# Antibody Fv design against a DUF6455 domain-containing protein

The only tryptophan in this Rhodobacterales DUF6455 domain-containing protein sits on a helix at the binding site, near two phenylalanines and a long, largely polar loop. All structures and binding effects here are computed, and only experiments could confirm them.

Target: MQDPEKLRKHAVLLDRMAEAVGVDMQQEILNGGRLTVGELGDAVLRCCECSDPGFCGSWLDAQKTGAMQTPSFCRNSEMMARLRVE

Starting Fv: VH: QVQLQQPGAELVKPGASVKVSCKASGYISPSNGLYWVKQRPGQGLEWIGRIFPQIGLSNYNQKFKGKATLTVDKSSSTAYMQLSSLTSEDSAVYYCAIDLGVGGKTVFYWGQGTSVTVSS VL: DIVMTQSQKFMSTSVGDRVSVTCKASQNVRTRLAWYQQKPGQSPKALIYSATNRASGVPDRFTGSGSGTDFTLTISNVQSEDLAEYFCQQHWSTPLTFGAGTKLELK

Here is the predicted structure of the unmutated complex.
Amino acid sequence: MQDPEKLRKHAVLLDRMAEAVGVDMQQEILNGGRLTVGELGDAVLRCCECSDPGFCGSWLDAQKTGAMQTPSFCRNSEMMARLRVE
Amino acid sequence: QVQLQQPGAELVKPGASVKVSCKASGYISPSNGLYWVKQRPGQGLEWIGRIFPQIGLSNYNQKFKGKATLTVDKSSSTAYMQLSSLTSEDSAVYYCAIDLGVGGKTVFYWGQGTSVTVSS
Amino acid sequence: DIVMTQSQKFMSTSVGDRVSVTCKASQNVRTRLAWYQQKPGQSPKALIYSATNRASGVPDRFTGSGSGTDFTLTISNVQSEDLAEYFCQQHWSTPLTFGAGTKLELK
């Protein structure tokens, strides 16, 4: 069962992670077709399985310049890597 | 490619502390985590904790909270693990390993290990 | 904690054989599973990453398979230098955990 607050929290973390690595998920859905709405939903659900969202938040807070890739603990690391490739 | 250099051995007395170094050669990004692993004969491998050397952020296996402290000296590209209040249970080989995976994958590259012997 | 179980502590083999080392995770770890080879006095060496990908420099006689909870390392045409200990390791969740190892021994 998915808690709406947990879904919202992890959607925010996912968005922050995309921003940190220079991925514009909204544009990838609208213009590129490289990300579907269904895949975005799956990504939020994968993020909800993360056992350490506090550490994820701490890593994101520490980013002063754009990272070249997600840290490998991110459960969406492969999706982000795919979307960074241009 | 990053290479990790560790001292071969440390001999220490019970109750003391030891600081094990792991010197990295090459570039480490904010996304690369450096991991510490304990191996005792017959006991297998245990993850101690992880530090992101570029930003200094660390987290620990709860089993090792209070025992291990992870730090980094960015100017010398050297990570450190301090073990406190040493007992015979702390005698082990300690590895540092760095995650240099690409494409969102994890691939660990290991140092040679440091043999810590706690003896009276 | 995710428990990684390698049910065989020892496996006997001969040069030229095919052997399979198994590893079972107590929870679904997707493909976030690595295999390592370790010889006495040496550090672990990565063989397989992401469950199925050979690490650089690893001979193609080493094959990783599986996903989820059940994983296998297969060594075809075993060579004398393959007599070592083999560990699986998951990195889906902290704490990172390792199997207890499987020692490959000569018959």
């Amino acid at each position: 069962m998915q808690d709406p607050e947990k879904l919202r929290k992890h959607a925010v973390l996912l968005d922050r992670m995309a921003e940190a690595v220079g991925v514009d998920m909204q544009q990838e859905i609208l213009n590129g077709g490289r990300l579907t709405v269904g895949e975005l939903g799956d990504a939020v659900l994968r993020c909800c399985e993360c056992s350490d969202p506090g550490f994820c938040g701490s890593w994101l807070d520490a980013q002063k310049t754009g990272a070249m890739q997600t840290p490998s603990f991110c459960r969406n690391s492969e999706m982000m890597a795919r979307l960074r490739v241009e | 490619q990053v290479q990790l250099q560790q001292p071969g051995a440390e001999l220490v007395k019970p109750g003391a502390s030891v600081k094990v170094s792991c010197k990295a050669s090459g570039y480490i990004s904010p996304s690369n985590g450096l991991y510490w692993v304990k191996q005792r004969p017959g006991q297998g491998l245990e993850w101690i904790g992880r530090i992101f050397p570029q930003i200094g952020l660390s987290n620990y296996n709860q089993k090792f909270k209070g025992k291990a402290t992870l730090t980094v000296d960015k100017s010398s590209s050297t990570a450190y693990m301090q073990l406190s209040s040493l007992t015979s249970e702390d005698s082990a080989v300690y590895y540092c390993a760095i995650d240099l995976g690409v494409g969102g994958k994890t691939v660990f590259y290991w140092g040679q290990g440091t043999s810590v012997t706690v003896s009276s | 904690d995710i428990v990684m179980t390698q049910s065989q502590k020892f496996m006997s083999t001969s040069v030229g054989d095919r052997v399979s080392v198994t590893c079972k995770a107590s929870q679904n770890v997707r493909t976030r599973l690595a295999w390592y080879q370790q010889k006495p006095g040496q550090s672990p060496k990565a063989l397989i990453y992401s469950a199925t990908n050979r690490a650089s420099g690893v001979p193609d006689r080493f094959t990783g398979s599986g996903s989820g909870t059940d994983f296998t390392l297969t060594i075809s045409n075993v060579q004398s230098e393959d007599l070592a200990e083999y560990f699986c390791q998951q990195h889906w969740s902290t704490p990172l955990t390792f199997g207890a190892g499987t020692k490959l021994e000569l018959k």

Numbering is sequential along each chain. Binder residues are marked heavy or light, and unmarked residues are the target's. Each candidate is compared with the parent sequence, the best design so far.

1. The first candidate is heavy L57F/light T94P. The leucine, in CDR-H2, packs against helix residues F55, S58 and W59, while the CDR-L3 threonine grazes S51 and D52. Predicted affinity decreases. The phenylalanine trades W59 for A62, the proline only brushes S51, and hydrogen bonds to D52 and Q69 disappear elsewhere. The ring may fit the helix poorly, though the proline could also be responsible.

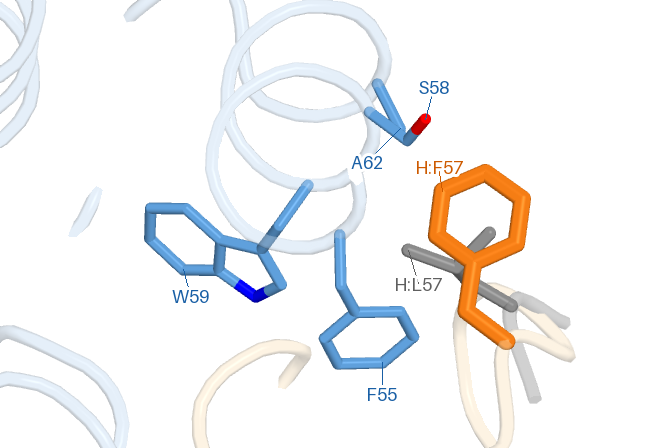
Heavy L57F beside F55, S58, W59 and A62, with the old side chain gray, the new one orange and target residues blue. The close-ups each come from a single predicted structure, whose polar contacts are dashed; some don't hold up in repeat predictions, and the text doesn't count them.

2. Heavy G33E/light W92Y replaces a CDR-H1 glycine with no steady contact and a CDR-L3 tryptophan that lies against R75 and bonds to it through the backbone. The predicted effect is positive, and both mutations are carried forward. The glutamate packs on P71 and S72 and hydrogen-bonds to the serine's backbone and side chain. The tyrosine keeps the R75 contacts and adds a hydrogen bond to E49. Either gain could outweigh the bonds lost elsewhere.

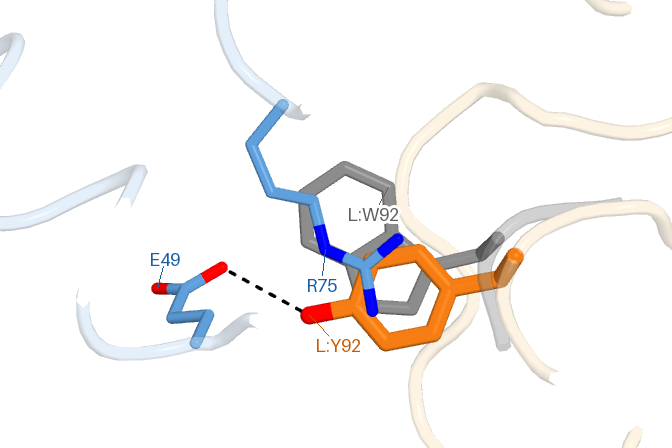
Light W92Y with E49 and R75.

3. Heavy F52I/L57F alters two CDR-H2 residues: the phenylalanine rests on F55, W59 and P71, and the leucine on F55, S58 and W59. Predicted affinity decreases sharply, and no reliable binding pose emerges. Isoleucine probably cannot cover this hydrophobic patch as a ring does, although the second mutation may contribute.

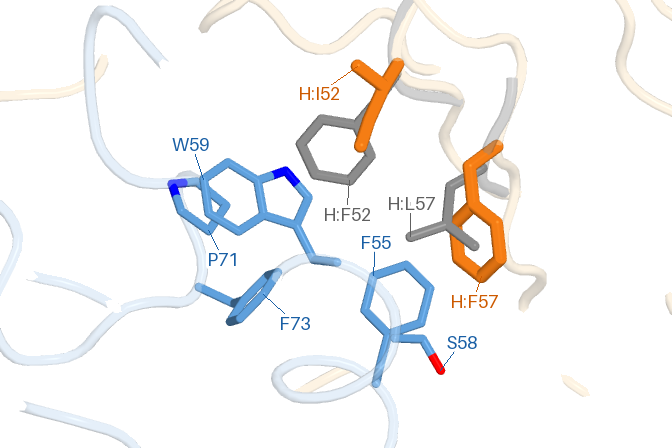
Heavy F52I/L57F overlaid on the parent pose, with F55, W59 and P71.

4. In heavy Y35H/light S93D, the outgoing tyrosine hydrogen-bonds to S72 and the serine sits at the margins of S51 and R75. Predicted affinity increases, making this the parent sequence. The histidine hardly reaches S72, while the aspartate hydrogen-bonds to S51. An acid near positively charged R75 plausibly helps, but the two mutations are not separated.

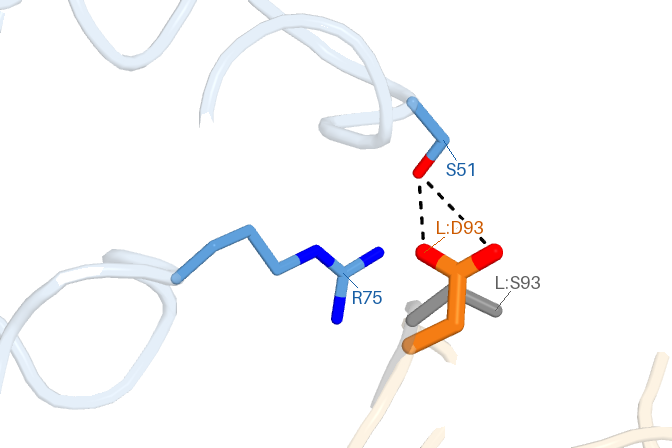
Light S93D with S51 and R75.

5. Heavy I55V/T106S with light T94G shortens three side chains, which respectively pack on A62, graze S72 and make no steady contact. The predicted effect is positive, and all three are kept. The valine still meets A62, while the other two make no lasting contact. Elsewhere, heavy Q54 bonds to the G66 backbone, the heavy G103 backbone bonds to Q69, and light R32 forms a salt bridge with E78, as a few other contacts lapse. The smaller residues may let the loops settle differently.

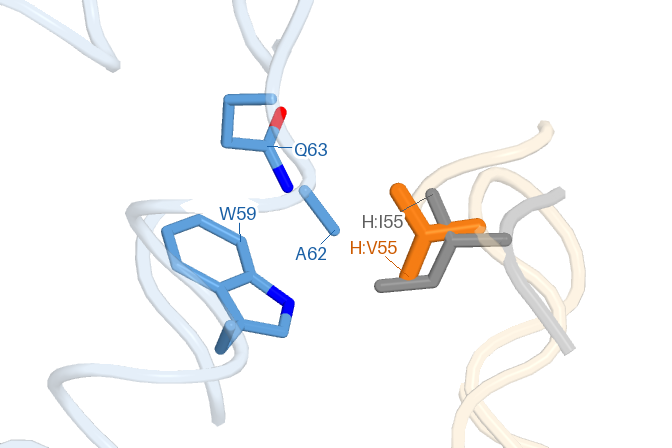
Heavy I55V near W59, A62 and Q63.

6. Next is heavy N59T/G103N with light Y92F. The asparagine packs on F55, the glycine's backbone bonds to Q69, and the tyrosine hydrogen-bonds to E49 and R75. Predicted affinity decreases. Both heavy positions keep their contacts, and the new asparagine also reaches A81. The phenylalanine still lies against R75 but makes no hydrogen bonds, a possible cost of removing the hydroxyl.

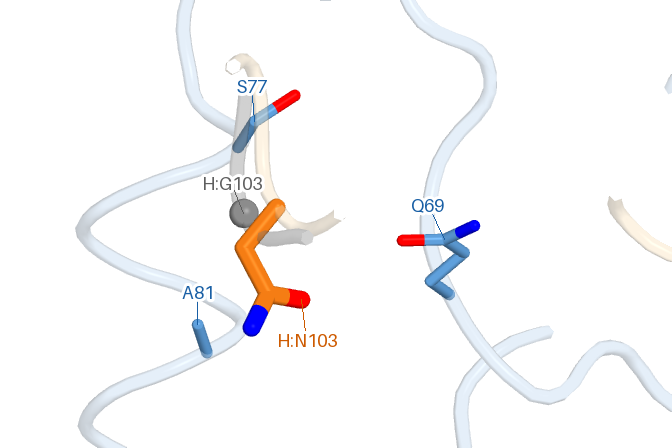
Heavy G103N with Q69, S77 and A81.

7. Heavy S29W/G104R puts large side chains where a CDR-H1 serine skims M68 and a CDR-H3 glycine skims S77 and E78. The predicted effect is strongly negative. The arginine forms a salt bridge with E78, but the tryptophan finds no steady partner, and the bonds from heavy S31 to M68 and heavy G103 to Q69 are lost. Added bulk may displace these loops.

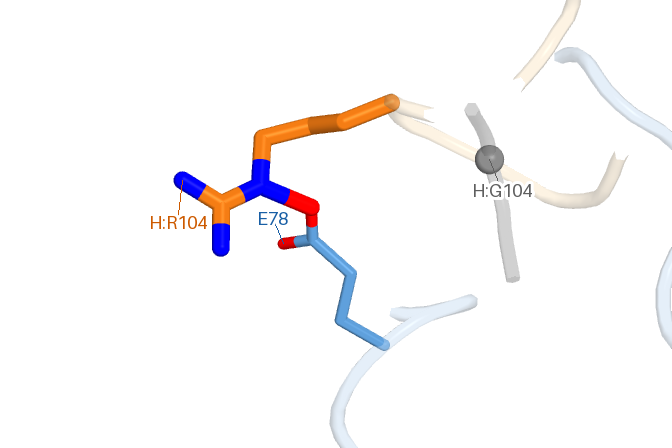
Heavy G104R with E78, the parent overlaid on the new pose.

8. Heavy S31G/R50W with light R32N changes three hydrogen-bonding residues. The serine binds the M68 backbone and the heavy arginine binds S72. The light arginine, in CDR-L1, binds the S72 and C74 backbones and pairs with E78. Predicted affinity decreases steeply, with no dependable pose. Removing so many links to one target loop is a likely cause.

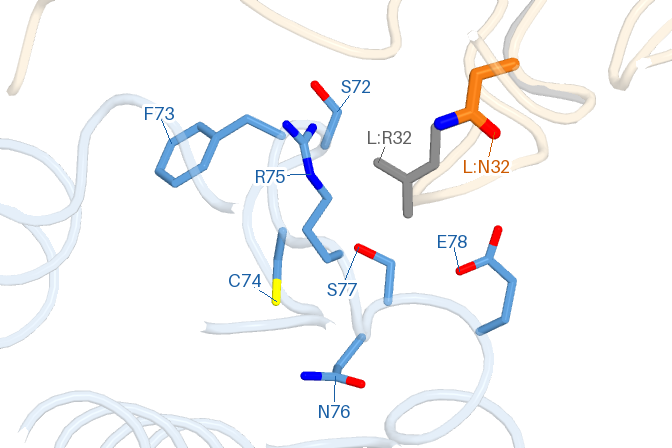
Light R32N overlaid on the parent pose, with S72, C74, R75 and E78.

9. Heavy V55R/L57F replaces the valine on A62 and the leucine on F55 and S58. The predicted effect is negative and large. The arginine only skirts A62, Q63 and K64, the phenylalanine packs on A62 alone, and heavy Q54 loses its bond to G66. Both side chains may be too bulky for this helix face.

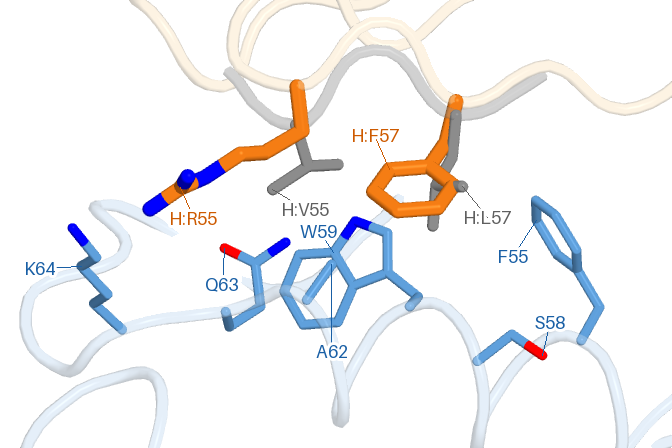
Heavy V55R/L57F with F55, S58, A62, Q63 and K64.

10. Heavy L57I/light D93E exchanges the same leucine, along with an aspartate that now both bonds to S51 and forms a salt bridge with R75. Predicted affinity is essentially unchanged, so the parent sequence stays. The isoleucine packs on F55, W59 and A62, and the glutamate rests on S51 and keeps the salt bridge. Preserving aliphatic character and charge appears sufficient.

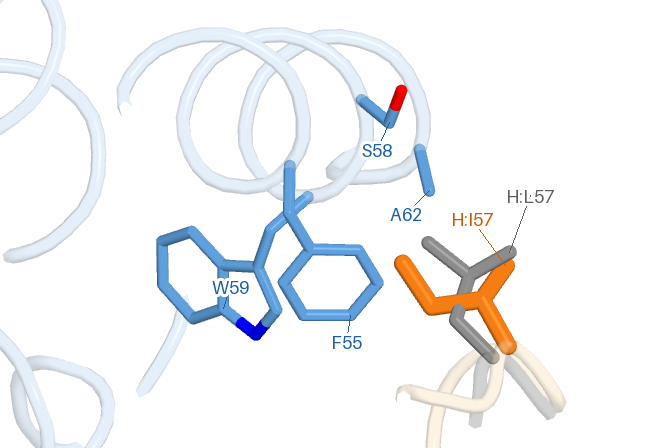
Heavy L57I with F55, S58, W59 and A62.

11. Heavy F52S/L57H with light Y92R changes the ring that spans F55, W59, P71 and F73, the leucine on F55 and S58, and the tyrosine bonded to E49 and R75. Predicted affinity decreases greatly, and no pose can be assigned with confidence. Polar residues probably leave the aromatic patch poorly covered, and the arginine may repel R75.

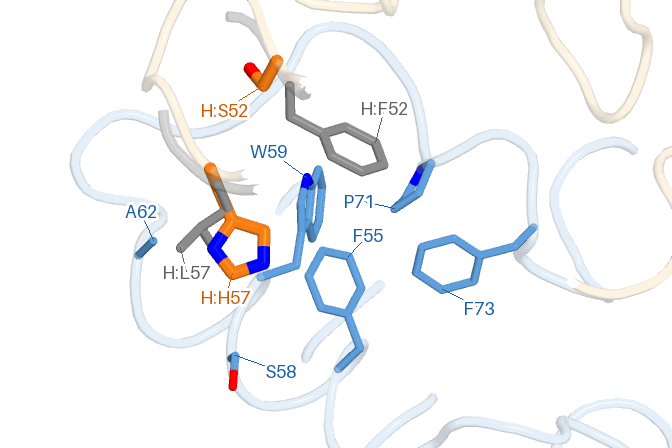
Heavy F52S/L57H overlaid on the parent pose, with F55, W59, P71 and F73.

12. Heavy G103K/light R32W replaces the glycine bonded to Q69 and the arginine that binds S72, C74 and E78 while sitting near like-charged R75. The predicted effect is neutral, and neither mutation is kept. The lysine just brushes E78 and A81, while the tryptophan packs on F73 and R75. New packing and relief of repulsion may offset the lost polar bonds.

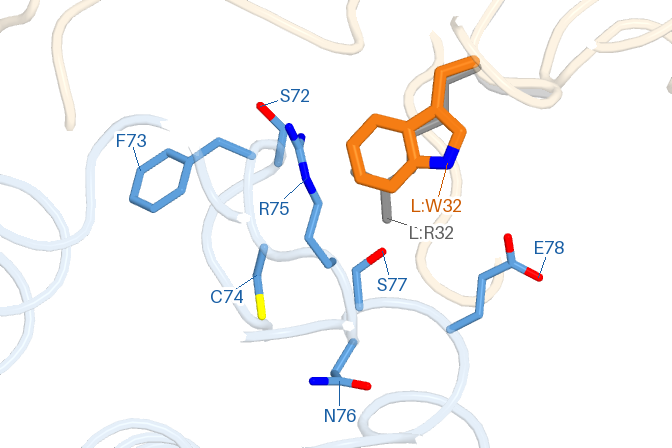
Light R32W with S72, F73, C74, R75 and E78.

13. Heavy N32R/D99V with light Y92G alters two residues in marginal contact with Q69 and S72, respectively, plus the tyrosine on E49 and R75. The predicted effect is severely negative. The heavy positions remain marginal, the glycine keeps only a backbone bond to R75, and bonds to M68, G66 and Q69 vanish. Lost tyrosine contacts may matter, but the heavy mutations could also unsettle their loops.

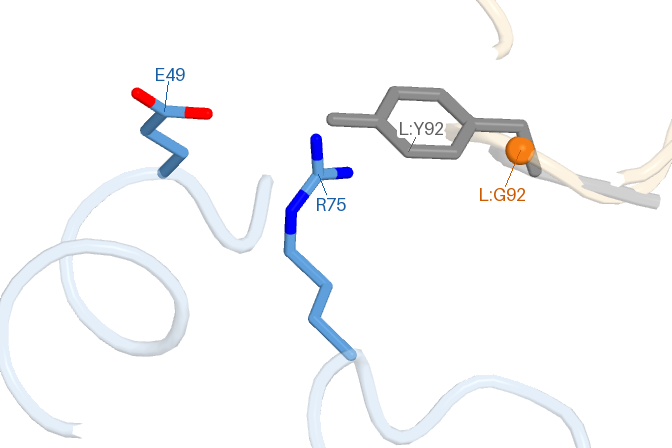
Light Y92G with E49 and R75.

14. Heavy S29L/light Y92N swaps the serine at the edge of M68 and that same tyrosine. Predicted affinity holds about level, leaving the parent sequence in place. The asparagine retains only the backbone bond to R75, and light R30 loses its salt bridge to E49, but the leucine and heavy P30 now pack on M68. That packing may compensate, so the tyrosine seems dispensable in some settings.

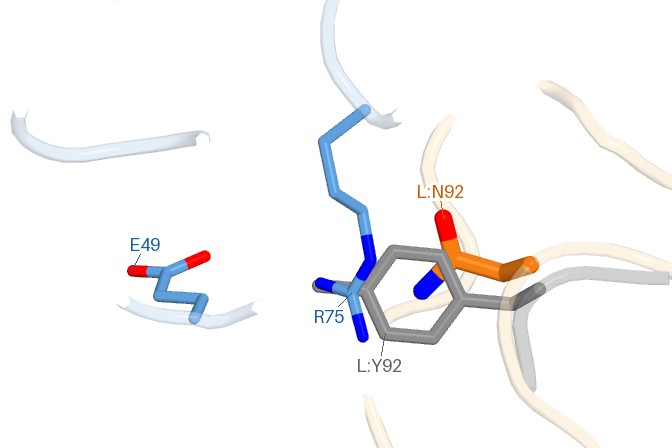
Light Y92N with E49 and R75.

15. Heavy N59I/D99Q/G104Q changes the asparagine on F55, the aspartate grazing S72 and the glycine grazing S77 and E78. Predicted affinity decreases by a wide margin. Each new residue gains contact, with F73, S72 and E78 respectively, yet heavy G103 loses its Q69 bond and light Y92 loses its side-chain hydrogen bonds. The new contacts do not explain the result, though a shifted CDR-H3 might.

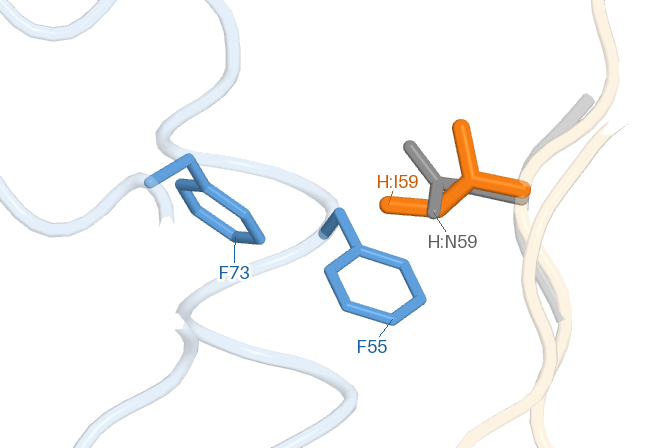
Heavy N59I with F55 and F73.

Candidate 5 is the best overall, with a confidently modelled interface and a large increase in predicted affinity over the start. It carries heavy G33E/Y35H/I55V/T106S and light W92Y/S93D/T94G.

Final Fv: VH: QVQLQQPGAELVKPGASVKVSCKASGYISPSNELHWVKQRPGQGLEWIGRIFPQVGLSNYNQKFKGKATLTVDKSSSTAYMQLSSLTSEDSAVYYCAIDLGVGGKSVFYWGQGTSVTVSS VL: DIVMTQSQKFMSTSVGDRVSVTCKASQNVRTRLAWYQQKPGQSPKALIYSATNRASGVPDRFTGSGSGTDFTLTISNVQSEDLAEYFCQQHYDGPLTFGAGTKLELK

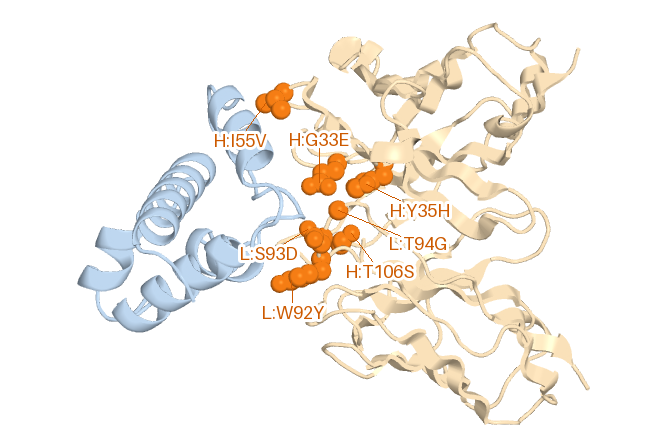
The final complex, with the target pale blue, the binder pale orange and side chains that differ from the start as orange spheres.

Against this target, the predictions favor a hydrophobic CDR-H2: phenylalanine at heavy 52 over F55, W59, P71 and F73, a compact aliphatic residue at heavy 55, and leucine or isoleucine at heavy 57. Along the target loop they favor hydrogen bonding, with heavy E33 and R50 meeting S72 and heavy S31 meeting the M68 backbone. Around R75 they favor an acid at light 93 and tyrosine at light 92, which joins light R30 in reaching E49. Light 32 accommodates arginine or, in one neutral candidate, tryptophan.

The predictions disfavor replacing heavy F52, putting a ring at heavy 57 or enlarging heavy G104, even when that gains contact with E78. Each of these was tried only alongside other mutations, so their individual costs remain inferred.